Interviewer: The target is an addiction module toxin of the HicA family, from Candidatus Taylorbacteria.

Target sequence: MRIKLTNFTPDDVLAMFMRLGGFKISQGSKHIKVTHTTSGKATTIPRHSRVDPYILRSIINHFIVKELGYKIDDVYSSLKKQTKSLTR

Starting nanobody, numbered sequentially: QVQLQESGGGLVQAGGSLRLSCAVSGIGKMTNQQYWYRQAPGKQRELVAIIMKYMQHVYADSAKGRFTISRDNTKNTVYLQMDNLKPEDTAVYYCNADMPRVKYWGQGTQVTVSS

Structure prediction before any mutation:
């Protein structure tokens, strides 16, 4: 399954973690911190309007799947955009 | 001037329920996501729930199955219905209108759950 990782917001990524389960999301000094509760391992999400696709791919493939052992299909099922066409 | 006013907190026995409100005023247009956070003494402020614009709302593990976030757009108010409360839910609860930038926070409302 291949999903384009462009145009996701930090909110979309935070919602992904909340849907997956096993994570605590907390307020860091400059970034939002996501901590895997059983292992204590953490990553950060930038506060900007969109998440860089290469950063998002690294979070998914390295942190969530490789390091923490989640299944890739569960991750993609949890990653959804908050998009609706705006008519002018 | 943007203002957020949380209310509805209080002292409740374990197993009880509370409904928190967050009234938002002073924003000419409300385009950002709405959130509930909580902060227990000595702990970092943690995300509890997110209002999703176009799909089902999402919850932290600690809140799933017990808490329900909702919004009344006619009153510009966000709610957090908290059921089956536990002592570990004791915290100051904050609403937020611009996560992750955290521009608009209220003073919070204290929720205390006795055993």
């Amino acid at each position: 399954m291949r999903i384009k990782l462009t145009n996701f917001t930090p909110d979309d990524v935070l919602a992904m973690f909340m849907r997956l389960g096993g994570f605590k999301i907390s307020q860091g000094s400059k970034h939002i911190k996501v901590t895997h509760t059983t292992s204590g391992k953490a990553t950060t999400i930038p506060r900007h309007s969109r998440v860089d696709p290469y950063i998002l791919r690294s979070i998914i493939n390295h942190f969530i799947v490789k390091e923490l052992g989640y299944k890739i299909d569960d991750v993609y099922s949890s990653l959804k955009k908050q998009t609706k066409s705006l008519t002018r | 001037q943007v203002q957020l006013q949380e209310s509805g907190g209080g002292l409740v026995q374990a197993g009880g329920s509370l409904r928190l409100s967050c009234a938002v005023s002073g924003i000419g247009k409300m385009t950002n996501q709405q959130y509930w956070y909580r902060q227990a003494p000595g702990k970092q402020r943690e995300l509890v729930a997110i209002i999703m614009k176009y799909m089902q709302h999402v919850y932290a593990d600690s809140a799933k199955g017990r808490f329900t976030i909702s919004r009344d757009n006619t009153k510009n108010t966000v709610y957090l219905q908290m059921d089956n409360l536990k002592p570990e839910d004791t915290a100051v609860y904050y609403c937020n209108a611009d996560m992750p930038r955290v521009k608009y926070w209220g003073q919070g409302t204290q929720v205390t759950v006795s055993s």

Designer: The structures and binding effects here are model predictions, and experiments might show otherwise.

Interviewer: The first design edits the nanobody's Lys53 to Leu and Met99 to Tyr. In CDR2, Lys53 makes a backbone hydrogen bond to target Gln82; in CDR3, Met99 packs against target Leu14 and Ile32. Is this an upgrade?

Designer: No, a large predicted downgrade from the starting design, our reference. No reliable pose emerges, and either edit could be responsible.

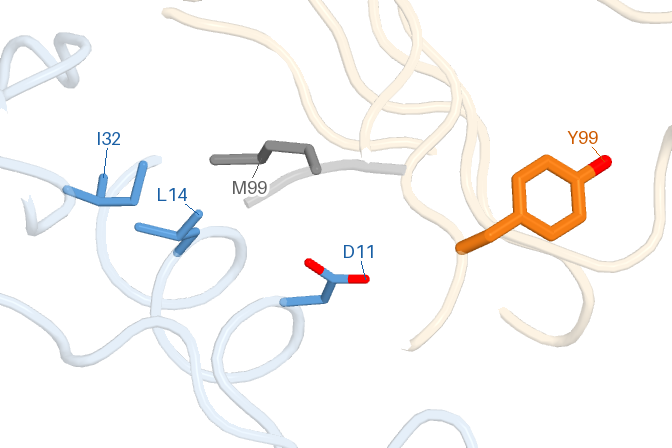
Met99 to Tyr, overlaid on the reference pose near target Asp11, Leu14 and Ile32, with the old side chain gray, the new orange and target residues blue. Here and below, any dashes link polar atoms that lie close in one sampled model; only those that persist from model to model count as bonds in the text.

Interviewer: Take Ile50 to Val, Lys53 to Leu and Pro100 to Thr. Ile50 in CDR2 touches target Met18, while Pro100 in CDR3 has no steady partner. Say whether these raise binding.

Designer: They don't; predicted binding falls sharply, with no trustworthy placement. Valine's shorter reach might loosen the Met18 contact, but its effect isn't separable.

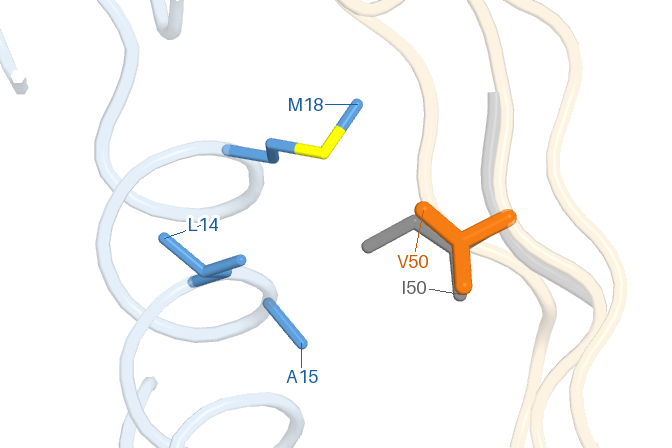
Ile50 to Val, overlaid on the reference pose near target Leu14, Ala15 and Met18.

Interviewer: Next come Gln33 to Phe, Lys53 to Arg and Val58 to Pro. Gln33 in CDR1 meets target Asp11; Val58 in CDR2 rests against target Ala15, Met18 and Arg19. Do they strengthen or weaken the complex?

Designer: They weaken the modelled complex greatly, leaving its geometry uncertain. Arginine preserves the charge, but phenylalanine puts a greasy ring beside an acid, and proline could distort the backbone.

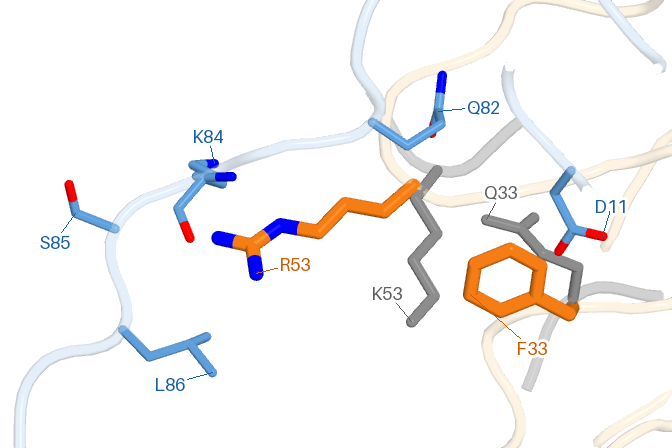
Gln33 to Phe and Lys53 to Arg, overlaid on the reference pose near target Asp11, Gln82 and Lys84.

Interviewer: Is Lys53 to Ser with Pro100 to Gly an upgrade? Of the two original residues, only the lysine holds the target.

Designer: No, a steep predicted downgrade, without a dependable pose. Serine could make the same backbone bond, so the contacts don't explain it. Glycine may make CDR3 too flexible.

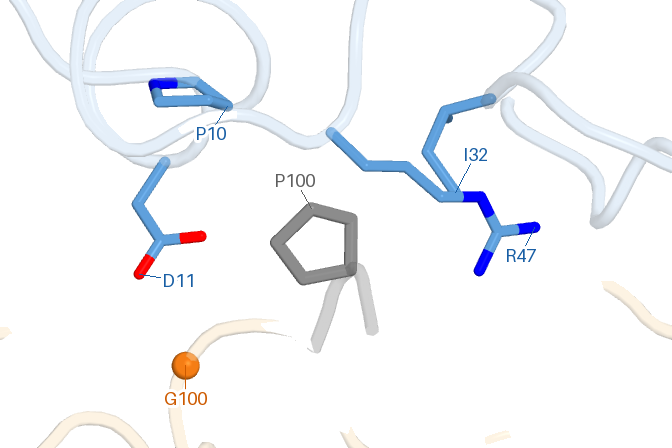
Pro100 to Gly, overlaid on the reference pose near target Pro10, Asp11, Ile32 and Arg47.

Interviewer: Say whether Val58 to Ile with Pro100 to His raises binding. The valine lies against the target helix carrying Met18.

Designer: It doesn't; computed binding drops a long way, and the docking is unresolved. Isoleucine might crowd a snug site, though histidine could equally be the cause.

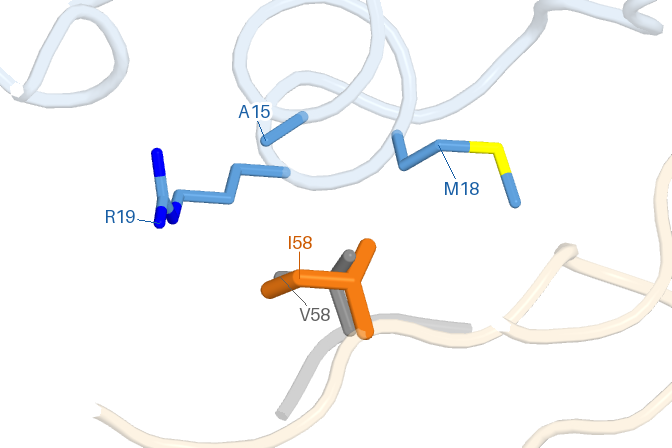
Val58 to Ile beside target Ala15, Met18 and Arg19.

Interviewer: Does Lys53 to Asn with Pro100 to Gln, at the Gln82 contact and the unengaged CDR3 position, strengthen or weaken the complex?

Designer: It weakens it severely in the prediction, again with no credible pose. Every design replacing Lys53 has fared badly, but always with other edits present.

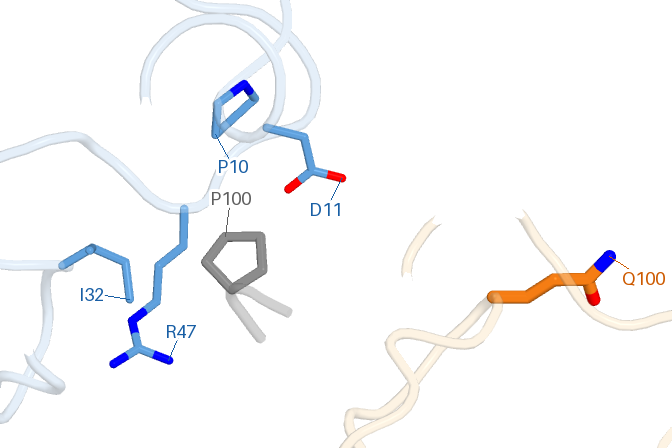
Pro100 to Gln, overlaid on the reference pose near target Pro10, Asp11, Ile32 and Arg47.

Interviewer: Is Met99 to Tyr alone, against target Leu14 and Ile32, an upgrade?

Designer: No, a predicted downgrade. Tyrosine reaches both residues, but flexible methionine probably fits them better. The loss is milder than in the first design, suggesting that Lys53 to Leu adds harm there.

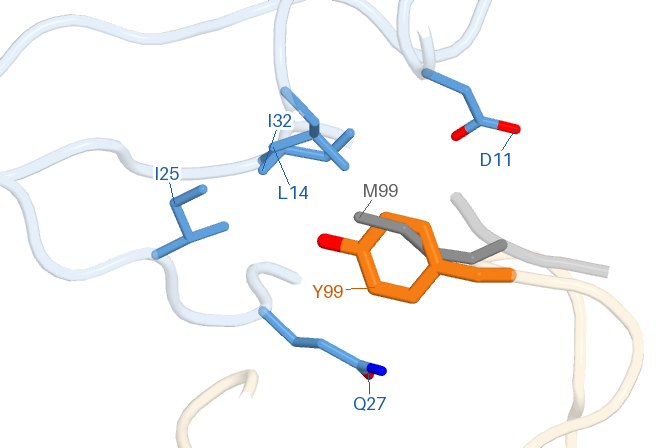
Met99 to Tyr among target Asp11, Leu14, Ile25, Gln27 and Ile32.

Interviewer: Now Met52 to Gly with Pro100 to Thr. Met52 in CDR2 contacts target Ala15 and Gln82. Say whether the pair raises binding.

Designer: It doesn't; it lowers predicted binding. Gly52 only grazes Gln82, Thr100 finds no partner, and the nanobody's Met55 loses target Lys80 and Gln82. Removing the side chain at 52 plausibly leaves a gap.

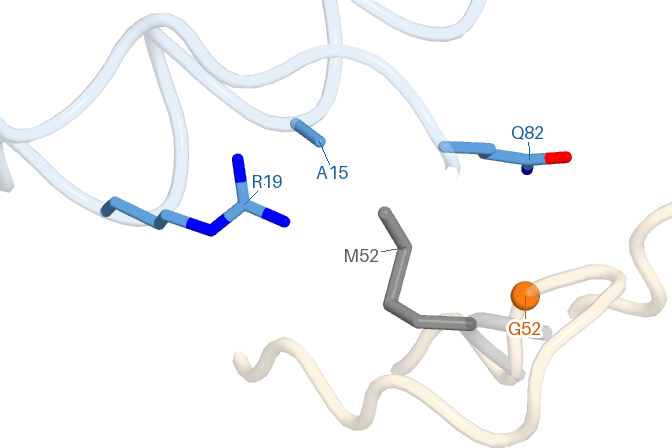
Met52 to Gly near target Ala15, Arg19 and Gln82.

Interviewer: Does Pro100 to Leu alone, where proline makes no lasting contact, strengthen or weaken the complex?

Designer: It strengthens the modelled complex and becomes the reference. Leucine reaches target Arg47 and His48, probably adding nonpolar packing. So the proline itself is dispensable.

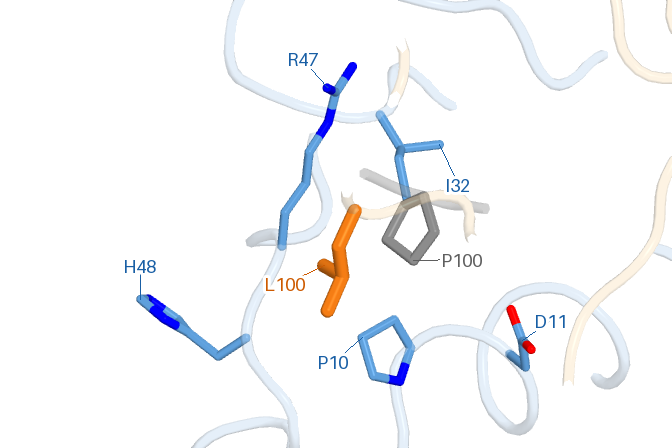
Pro100 to Leu near target Pro10, Arg47 and His48.

Interviewer: Tyr54 in CDR2 now lies against target Gln82, Thr83 and Lys84. Is Tyr54 to Asp an upgrade?

Designer: Yes, a predicted upgrade, and it carries forward. Asp54 makes a backbone hydrogen bond to Gln82, and the nanobody's Gln56 gains a hydrogen bond to target Arg19. Its Tyr35 and Met55 lose packing against target Asp11 and Lys80, respectively. An acid may suit this lysine-rich stretch, although no salt bridge appears.

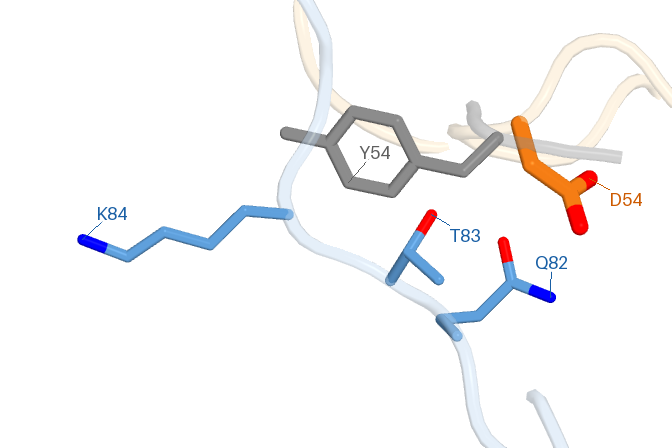
Tyr54 to Asp beside target Gln82, Thr83 and Lys84.

Interviewer: Consider Ile50 to Glu, Tyr59 to Leu and Met99 to Lys. Ile50 touches target Met18, Tyr59 in CDR2 just brushes it, and Met99 covers target Leu14 and Ile32. Say whether these raise binding.

Designer: They don't; predicted binding plunges and no pose is convincing. Two hydrophobic contacts receive charges, which are probably costly to bury.

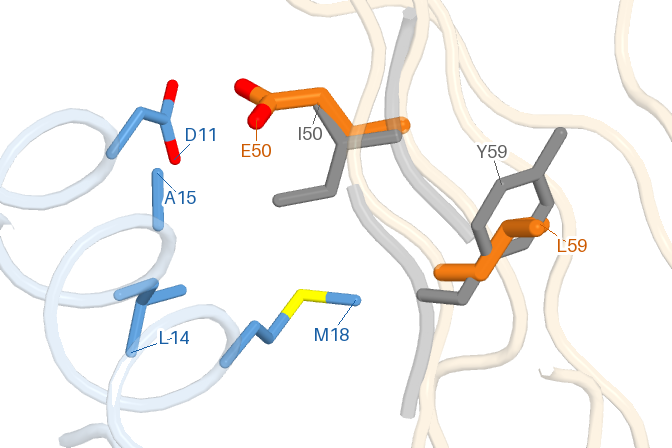
Ile50 to Glu and Tyr59 to Leu near target Leu14, Ala15 and Met18.

Interviewer: Does Asp54 to Gly with Tyr59 to Phe strengthen or weaken the complex? These alter the backbone partner of target Gln82 and the faint Met18 contact.

Designer: They weaken it, as modelled. Phe59 still skims Met18, but Gly54 disengages and the bond from Gln56 to target Arg19 disappears. Tyr35 and Met55 regain packing on target Asp11 and Gln82, apparently without compensating. A looser CDR2 is a plausible cause.

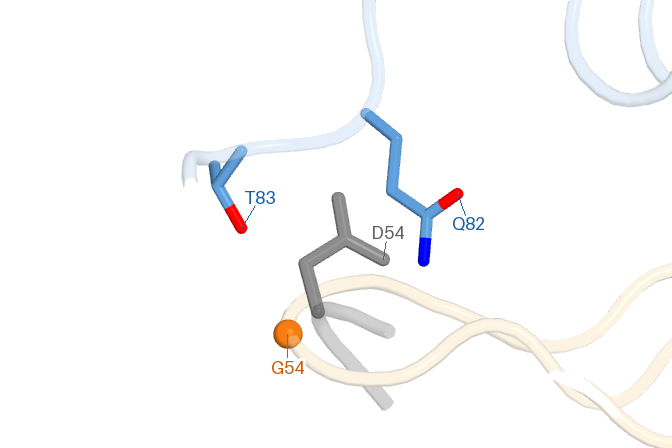
Asp54 to Gly near target Gln82 and Thr83.

Interviewer: Tyr35 in CDR1 hydrogen-bonds to target Asp11, and Leu100 currently touches target Pro10 and Arg47. Is Tyr35 to Ala with Leu100 to Tyr an upgrade?

Designer: No, a major predicted downgrade. Neither replacement keeps a steady contact. Alanine cannot supply that hydrogen bond, and tyrosine may fit poorly where leucine sat; their shares are unknown.

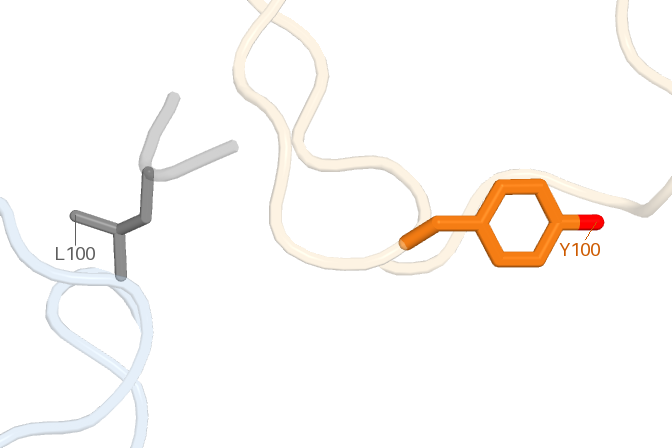
Leu100 to Tyr, with the reference overlaid on the new pose and no target residue near enough to draw.

Interviewer: Say whether Thr31 to Leu, Asp54 to Ser and Tyr59 to Asp raise binding. Thr31 in CDR1 has no regular partner; the others meet target Gln82 and, marginally, Met18.

Designer: They don't; expected binding is far lower, with no settled pose. Tyr59 might support the nanobody's own structure, but the contacts don't identify a cause.

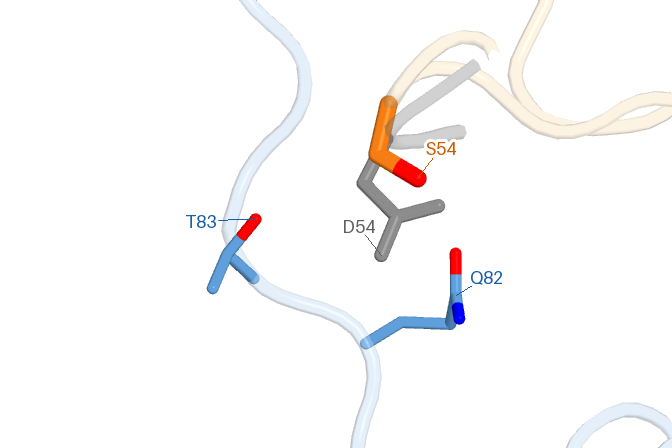
Asp54 to Ser, overlaid on the reference pose near target Gln82 and Thr83.

Interviewer: Both Met52 to Phe and His57 to Thr are in CDR2. Met52 sits against target Ala15 and Gln82, while His57 makes no steady contact. Do they strengthen or weaken the complex?

Designer: They strengthen the predicted complex, giving a new reference. Phe52 keeps both contacts and Thr57 stays unengaged. Tyr35 regains packing on target Asp11, and Gln56 switches its hydrogen bond from target Arg19 to Gln82. The ring may fill the space better, though threonine could help indirectly.

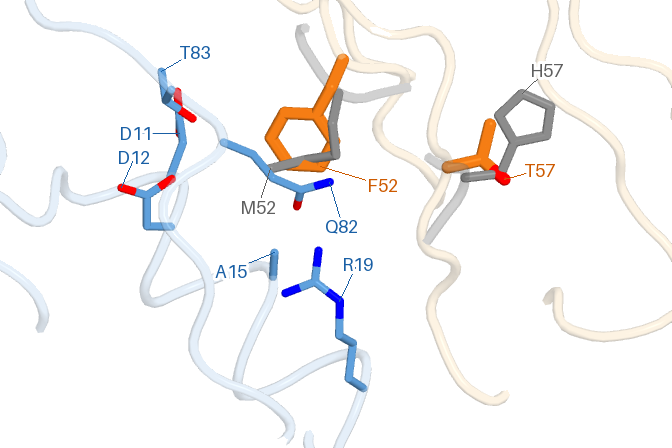
Met52 to Phe and His57 to Thr near target Ala15, Arg19 and Gln82.

Interviewer: Gln33 now hydrogen-bonds to target Asp11 and packs against it and Thr83. Is Gln33 to Leu an upgrade?

Designer: No, a predicted downgrade. Leucine touches both residues but cannot make the bond, and Tyr35 loses its Asp11 packing. In this setting, the acid probably misses a polar partner.

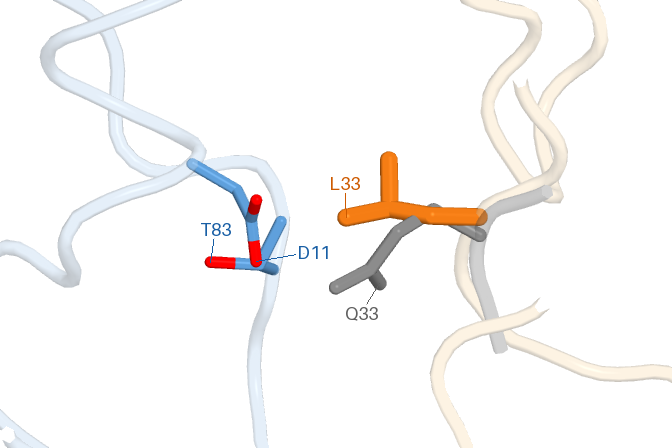
Gln33 to Leu beside target Asp11 and Thr83.

Interviewer: Take Gln33 to Thr, Tyr35 to Arg and Gln56 to Asp. The first two positions hydrogen-bond to target Asp11, and the third, in CDR2, to target Gln82. Say whether these raise binding.

Designer: They do in the prediction, and all three join the reference. Arg35 forms a salt bridge with Asp11, and Asp56 forms one with target Arg19. Thr33 and Phe52 pack against Asp11, while framework Leu47 picks up target Leu14. Matching charges probably helps, but no edit is isolated.

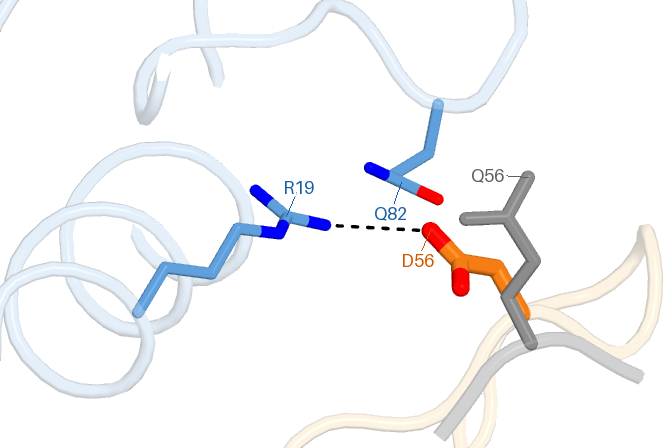
Gln56 to Asp near target Arg19 and Gln82.

Interviewer: Do Arg35 to His, Phe52 to His and Asp54 to Phe strengthen or weaken the complex? Arg35 pairs with target Asp11, Phe52 touches target Asp11, Ala15 and Gln82, and Asp54 now rests against target Leu86.

Designer: They weaken the computed complex. His35 and Thr33 hydrogen-bond to Asp11, but the salt bridge is gone. His52 keeps only Gln82, which Phe54 scarcely reaches. Mostly neutral histidine likely replaces neither arginine's charge nor phenylalanine's hydrophobic surface.

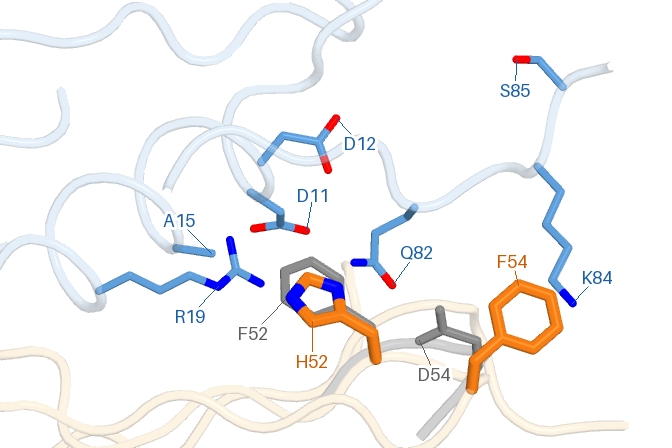
Phe52 to His and Asp54 to Phe near target Asp11, Ala15 and Gln82.

Interviewer: Thr33 packs against target Asp11. Is Thr33 to Val an upgrade?

Designer: No, more of a predicted sidegrade, so threonine stays. Similarly shaped valine keeps the contact. With Arg35 pairing with the acid, position 33 may no longer need a polar group.

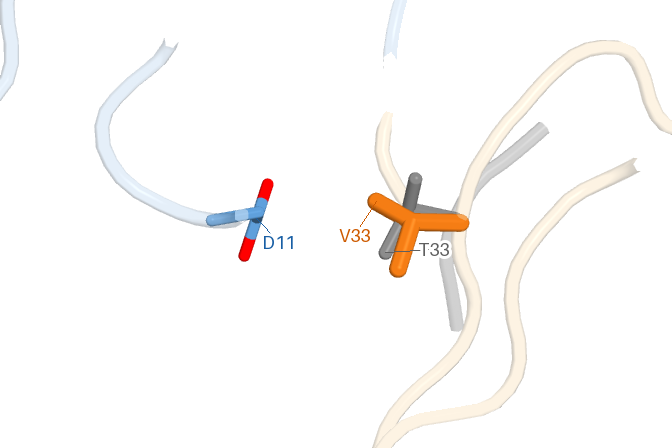
Thr33 to Val beside target Asp11.

Interviewer: Which design is best overall?

Designer: The one carrying Thr33, Arg35, Phe52, Asp54, Asp56, Thr57 and Leu100. It is predicted to bind far better than the start, with a confidently modelled interface.

Its sequence: QVQLQESGGGLVQAGGSLRLSCAVSGIGKMTNTQRWYRQAPGKQRELVAIIFKDMDTVYADSAKGRFTISRDNTKNTVYLQMDNLKPEDTAVYYCNADMLRVKYWGQGTQVTVSS

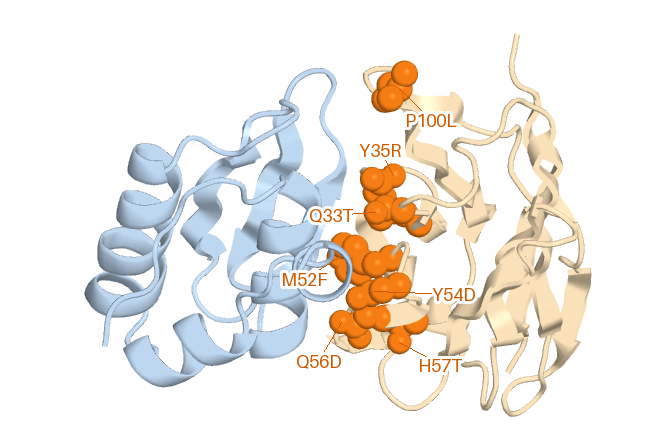
The final complex, with the target pale blue, the nanobody pale orange and side chains that differ from the start as orange spheres.

Interviewer: What does this target want from a binder?

Designer: The predictions favor a hydrophobic center with matched charges around it. The nanobody's Leu47, Ile50, Phe52 and Val58 cover the target helix at Leu14, Ala15 and Met18. Beside them, a positive side chain at 35 pairs with target Asp11, and an acid at 56 with target Arg19.

The unedited framework also carries the interface. Arg45 and Leu47 make backbone hydrogen bonds to the target strand at Gln27 and Ile25, while Asp61 and Lys64 bond to the target backbone at Gly22 and Met18.

Small threonine or valine suits 33 alongside Arg35. Aspartate is favored at 54, methionine at 99 and leucine at 100, although those last two make no steady contact in the final model. Two like-charge pairs remain unexplored: the nanobody's Asp98 near target Asp11, and its Lys103 near target Arg47.

The predictions argue against tyrosine at 99, and against leucine at 33 alongside Tyr35. On the weaker evidence of combined edits, they also discourage replacing Lys53 or Val58, stripping the side chains at 35, 52 or 54, and putting charges on the hydrophobic patches.